Scientist: What is the target?

Colleague: A Tol-Pal system-associated acyl-CoA thioesterase from Tepidiphilus. The site comprises a strand, a neighbouring helical surface and nearby loops. Structures and binding outcomes here are all computed, not measured.

Scientist: The target sequence is: MRYNGPAMDASAPAESHAIELRVYYEDTDCAGLVYYANYLRFCERGRTELLRGLGFSQNELMREHGIGFVVHRLQAHYRHPARLDDLLRLETRAVSATRTTVVFAQRLLRGDLPLFDAEVTVACVDLQRGRPVALPAAVRARLFLS

The starting minibinder, our first parent, is: GREFTLLVIPEPLPNGGVTVEMSIEYKDDDGEVRYASITLEKPDKDDDNFTVRITSSSSSSSSVVSDDLPAELFEEFYLVALDLLQRFALR

How do Glu3→Gln, Phe4→Gly and Arg91→Phe in the binder alter the interaction?

Colleague: The predicted interaction is essentially unaltered, so the parent stays. In the binder's first strand, Gly4 keeps the backbone bond to target Tyr78 but loses the ring contacts with target Tyr36 and Tyr78. Perhaps the loops compensate: Gln3 bonds to target Arg79's backbone, and Phe91 reaches target Val125 as well as Val70.

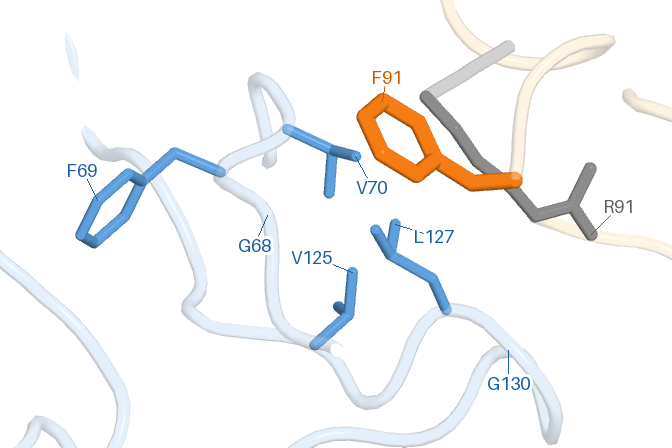
Arg91→Phe near target Val70 and Val125, with the old side chain gray, the new one orange and target residues blue. Here and below, any dashes link polar atoms that lie close in one sampled model; the text follows the consensus of the predictions, so the two can differ.

Scientist: Any binding penalty from Pro10→Val?

Colleague: None; it's a predicted bonus, and this becomes the parent. Pro10 only rests against target His72, whereas Val10 also hydrogen-bonds to it, backbone to backbone. Proline lacks an amide hydrogen, so replacing it probably lets the binder's strand pair further along the target's.

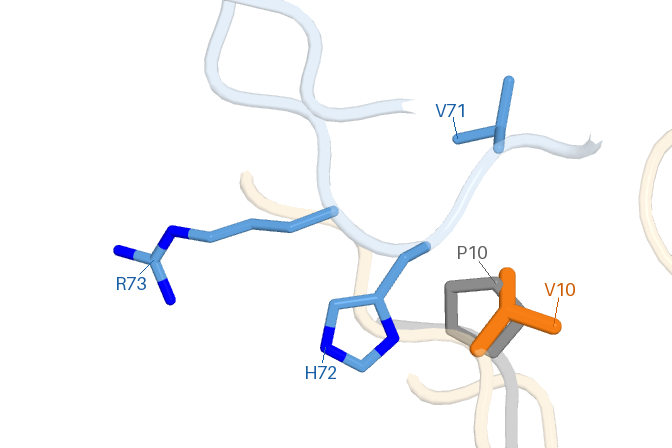
Pro10→Val beside target Val71, His72 and Arg73.

Scientist: Tell me whether Leu6→Ala, Ile9→Val and Val80→Lys affect binding.

Colleague: They seem to: predicted binding weakens. Ala6 keeps the backbone bond to target Ala76 but loses leucine's contacts with target Leu74 and Tyr78. On the binder's helix, Lys80 brings a charge against nonpolar target Ala37 and Leu40. Either could hurt, while position 9 remains peripheral.

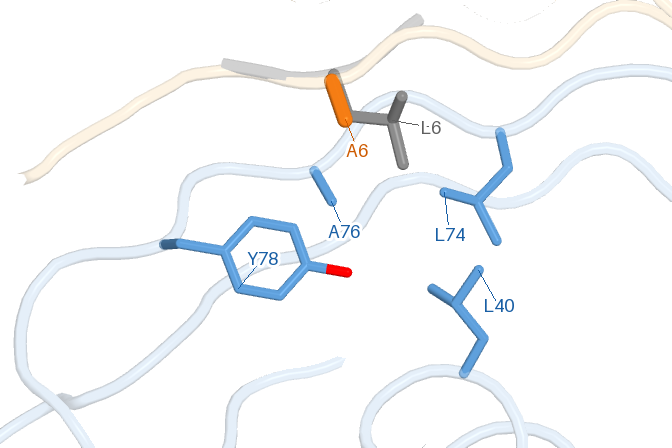
Leu6→Ala among target Leu40, Leu74, Ala76 and Tyr78.

Scientist: Is the mutant with Glu3→Trp, Leu7→Met and Val80→Pro stronger or weaker than the parent?

Colleague: Weaker, as modelled. Trp3 drops the hydrogen bond to target His77, and Met7 retains target Arg73 but not Gln75. Pro80 withdraws from target Ala37 and may distort the helix, since binder Glu76 also loses its bond to target Tyr36's backbone.

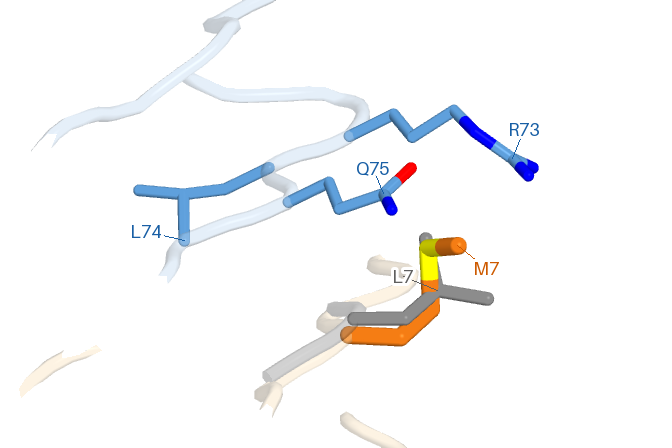
Leu7→Met beside target Arg73, Leu74 and Gln75.

Scientist: What does Glu11→Asp do to the interaction?

Colleague: It leaves the predicted interaction about the same, and isn't kept. Both acids merely graze target His72, so shortening this strand residue probably has little to disturb.

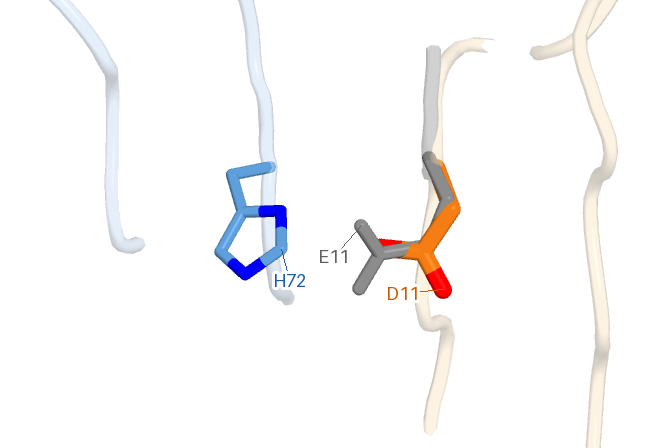
Glu11→Asp near target His72.

Scientist: Is there a cost to Phe4→Leu, Leu6→Ser and Leu7→Lys?

Colleague: Yes, a predicted penalty, with a different pose. Residue 6 now pairs with target Tyr78 instead of Ala76, displacing residue 4, and Lys7 lies against target Gln75 and His77 instead of Arg73 and Gln75. The strand appears to slip, perhaps for lack of nonpolar anchors.

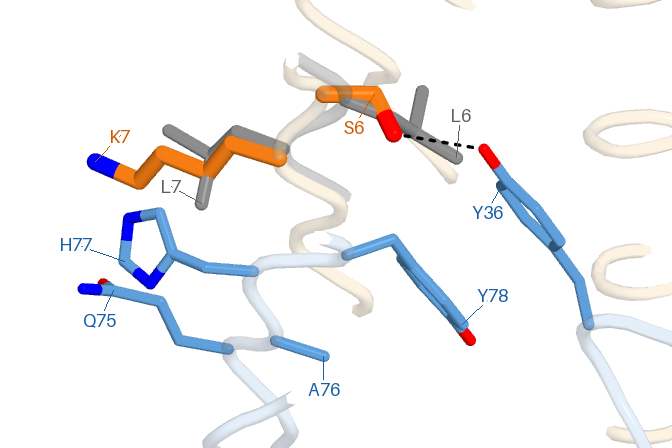
Leu6→Ser and Leu7→Lys near target Tyr36 and Gln75 through Tyr78, with the old binder laid onto the new pose.

Scientist: Do Glu3→Ala, Glu11→Arg and Leu84→Ile affect binding?

Colleague: They don't appear to in the prediction, so the parent stands. Ala3 gives up the bond to target His77, Arg11 finds no lasting partner, and Ile84 on the helix gains target Leu40. That His77 bond looks dispensable.

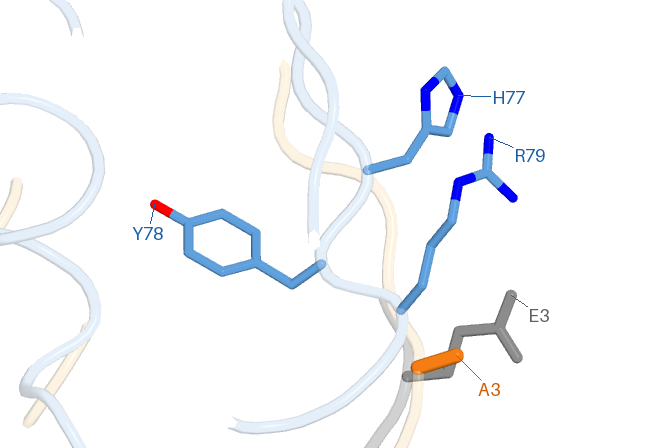
Glu3→Ala near target His77, Tyr78 and Arg79.

Scientist: Stronger or weaker with Glu76→Gln and Val80→Ile?

Colleague: Stronger, by prediction, and both carry forward. Gln76 preserves the contacts with target Tyr35 and Tyr36, including the bond to Tyr36's backbone, while shedding a charge that the starting design holds near target Asp29. The larger Ile80 spreads from target Ala37 to Tyr36 and Leu40. Less repulsion and fuller packing could each help.

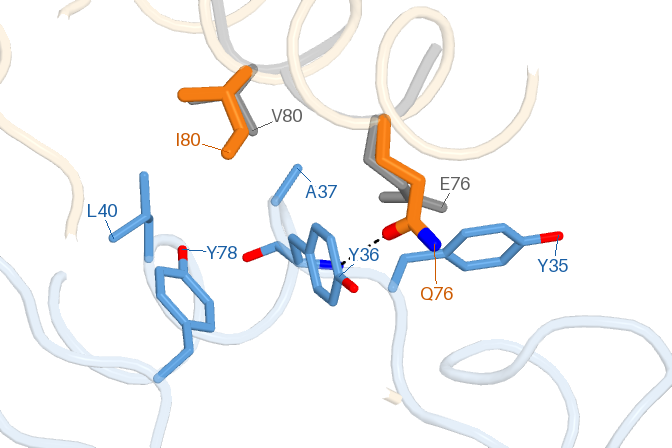
Glu76→Gln and Val80→Ile beside target Tyr35, Tyr36, Ala37 and Leu40.

Scientist: How do Arg2→Gln, Leu6→Met and Arg91→Leu change the interaction?

Colleague: The computed interaction is enhanced, making this the parent. Gln2 gains a bond from its backbone to target Tyr36, and Leu91 settles against target Val70, where arginine lay against Leu127. Met6 keeps leucine's contacts with target Leu74 and Tyr78. No single mutation can take the credit.

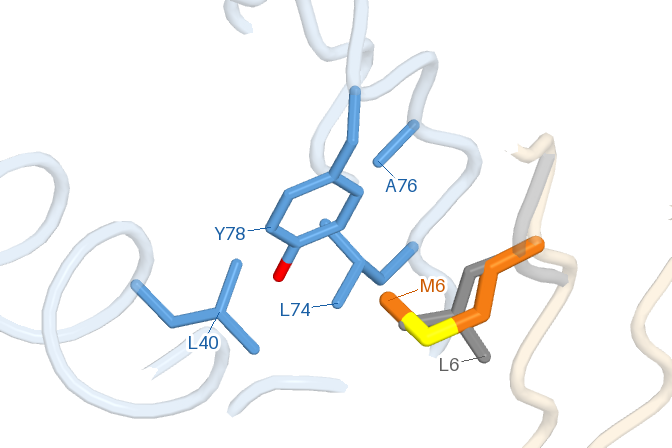
Leu6→Met among target Leu40, Leu74, Ala76 and Tyr78.

Scientist: Any penalty from Val10→Thr, Asp83→Glu and Leu91→Glu?

Colleague: None predicted, and no bonus either, so they're set aside. Thr10 keeps the pairing with target His72 and adds a bond to target Val71's backbone. Glu83 preserves the helix's salt bridge to target Arg41. Glu91 leaves the nonpolar target Val70, possibly cancelling any gain.

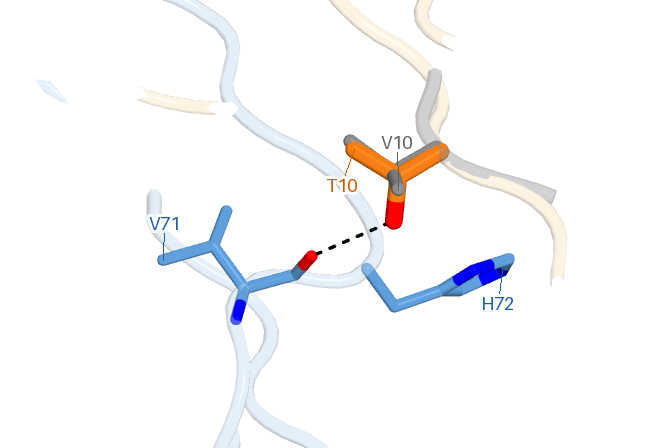
Val10→Thr beside target Val71 and His72.

Scientist: Tell me whether Gly1→Leu, Phe4→Glu and Arg87→Tyr affect binding.

Colleague: They seem to: predicted binding weakens sharply, and the pose moves. Glu4 loses the hold on target Tyr36 and Tyr78, and binder Met6 takes over the Tyr78 pairing. Tyr87 trades a salt bridge with target Glu44 for contact with target Leu40, while Leu1 has no stable partner. Glycine is tolerated at position 4 in another combination, so charge there may matter more than the missing ring.

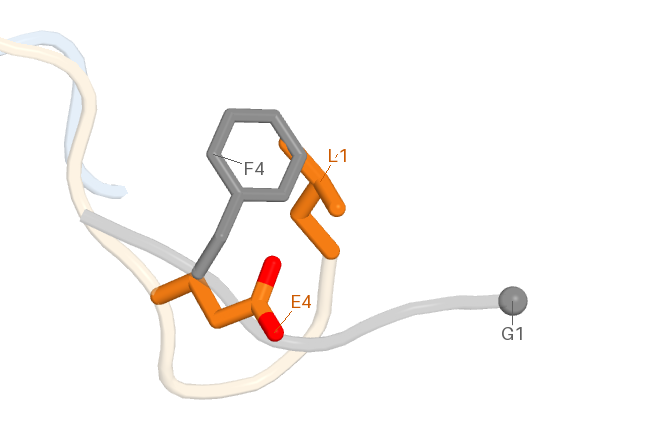
Phe4→Glu and Gly1→Leu, with the old binder laid onto the new pose and no target residue close enough to draw.

Scientist: Is the mutant with Glu3→Arg and Val10→Leu stronger or weaker?

Colleague: Neither; it's predicted on par with the parent, which stays. Arg3 swaps target His77 for a bond to target Arg79's backbone, at the price of neighbouring positive charges. Leu10 touches target Val71 and still pairs with His72. Valine, threonine and leucine all supply that backbone bond, which is probably what counts.

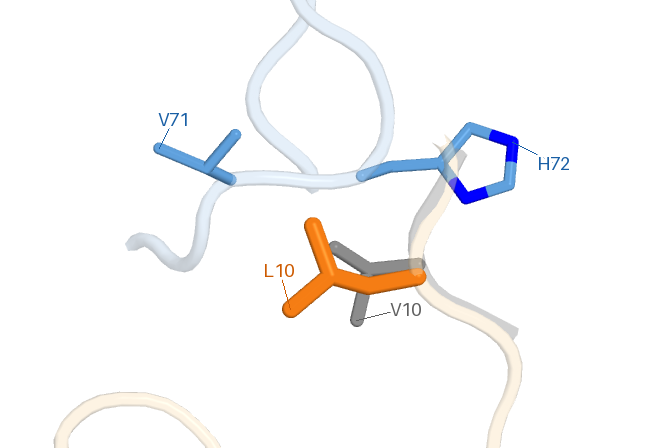
Val10→Leu beside target Val71 and His72.

Scientist: What do Glu3→Tyr, Ile9→Pro and Leu73→Asp do to the interaction?

Colleague: The predicted interaction is greatly diminished, and the binder can't be placed reliably, so its new contacts are unknown. Proline may disrupt the pairing strand where Ile9 touches target Arg73. Asp73 also puts a charge on the helix near target Tyr36, and Tyr3 replaces the partner of target His77.

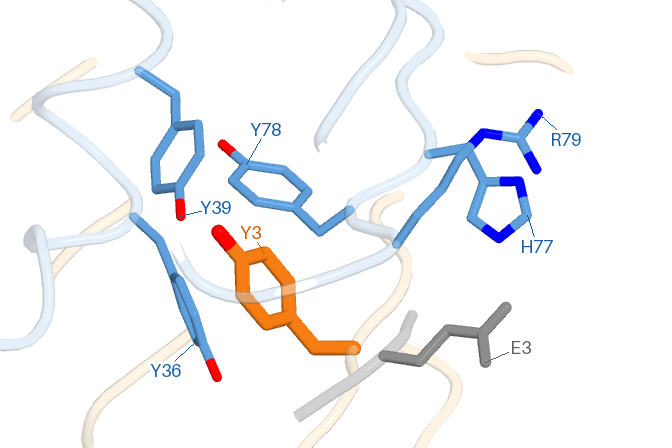
Glu3→Tyr near target Tyr36, His77, Tyr78 and Arg79, with the mutant laid onto the parent's pose.

Scientist: Any binding cost from Thr5→Lys, Glu11→Asp and Leu84→Phe?

Colleague: None; the prediction improves, and all three carry forward. Phe84 spans target Leu40 and Val71, where leucine touches just Val71, and binder Met6 and Ile80 now meet Leu40 too. Lys5 lies against target His77 as threonine does, and Asp11 is neutral when tried alone. A better-filled nonpolar patch is a plausible cause, though Phe84 isn't tested separately.

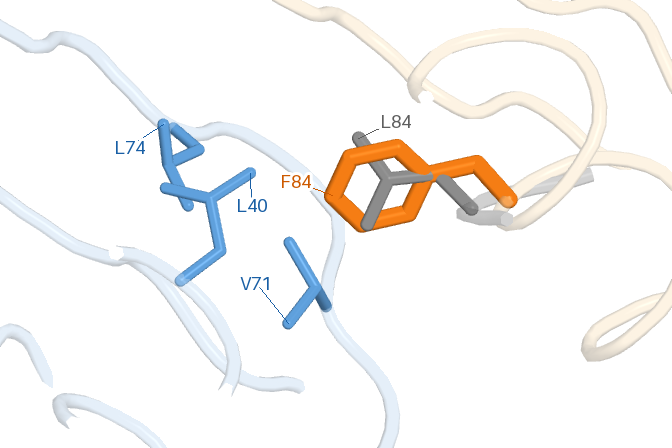
Leu84→Phe beside target Leu40, Val71 and Leu74.

Scientist: Do Lys5→Pro, Leu73→Asn and Gln76→Leu affect binding?

Colleague: They seem to: modelled binding falls steeply, and the binder docks differently. Pro5 leaves target His77, while Asn73 and Leu76 both lose target Tyr36. The strand and helix may be losing their grip together.

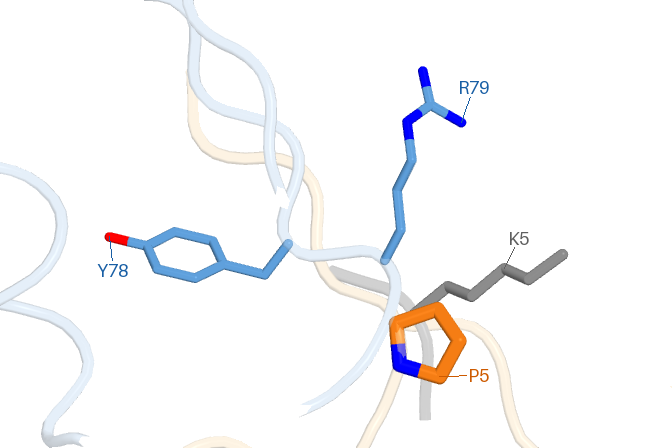
Lys5→Pro near target Tyr78 and Arg79, with the old binder laid onto the new pose.

Scientist: Stronger or weaker with Gly1→Ser, Lys5→Arg and Gln76→Ile?

Colleague: Predicted weaker. Ser1 gains contact with target Pro81, and Arg5 bonds to target His77. Ile76 still touches target Tyr36, but its side chain cannot hydrogen-bond to that backbone as glutamine's does, a loss that may outweigh the gains.

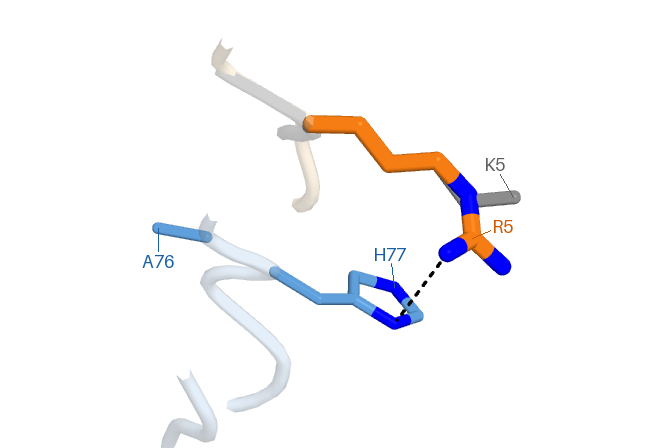
Lys5→Arg beside target Ala76 and His77.

Scientist: Which design is best overall?

Colleague: The parent that gains Lys5, Asp11 and Phe84, also carrying Gln2, Met6, Val10, Gln76, Ile80 and Leu91. Its predicted binding is far better than the start's, with a confidently modelled interface.

Its sequence is: GQEFKMLVIVDPLPNGGVTVEMSIEYKDDDGEVRYASITLEKPDKDDDNFTVRITSSSSSSSSVVSDDLPAELFEQFYLIALDFLQRFALL

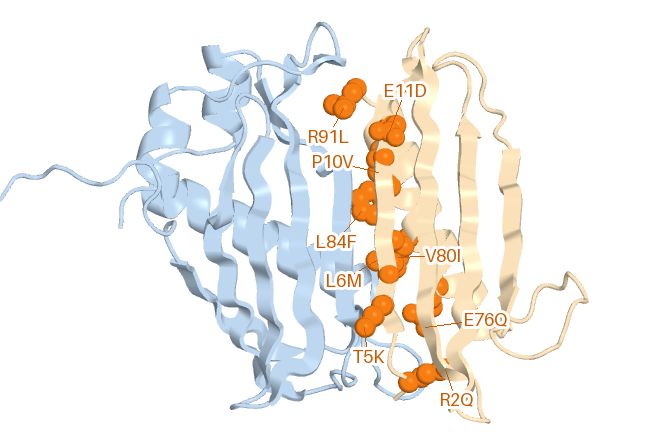
The final complex, with the target pale blue, the binder pale orange and side chains that differ from the start as orange spheres.

Scientist: So what does this target want from a binder?

Colleague: The predictions favor a strand whose positions 4, 6, 8 and 10 pair with target Tyr78, Ala76, Leu74 and His72. They favor sizeable nonpolar side chains at binder positions 4, 6 and 7, and a backbone amide hydrogen at 10.

On the helix, they favor Leu73 and a hydrogen-bonding Gln76 against target Tyr36, and bulky nonpolar residues at 80 and 84 over target Ala37, Leu40 and Val71. An acid at binder 83 and arginine at 87 complement target Arg41 and Glu44. Binder positions 3 and 11 look permissive.

They disfavor proline in the pairing strand or helix, small residues at 6, charge at 4 or 80, polar residues at 73 and nonpolar ones at 76. Most of those warnings come from combined mutations, so each remains an inference.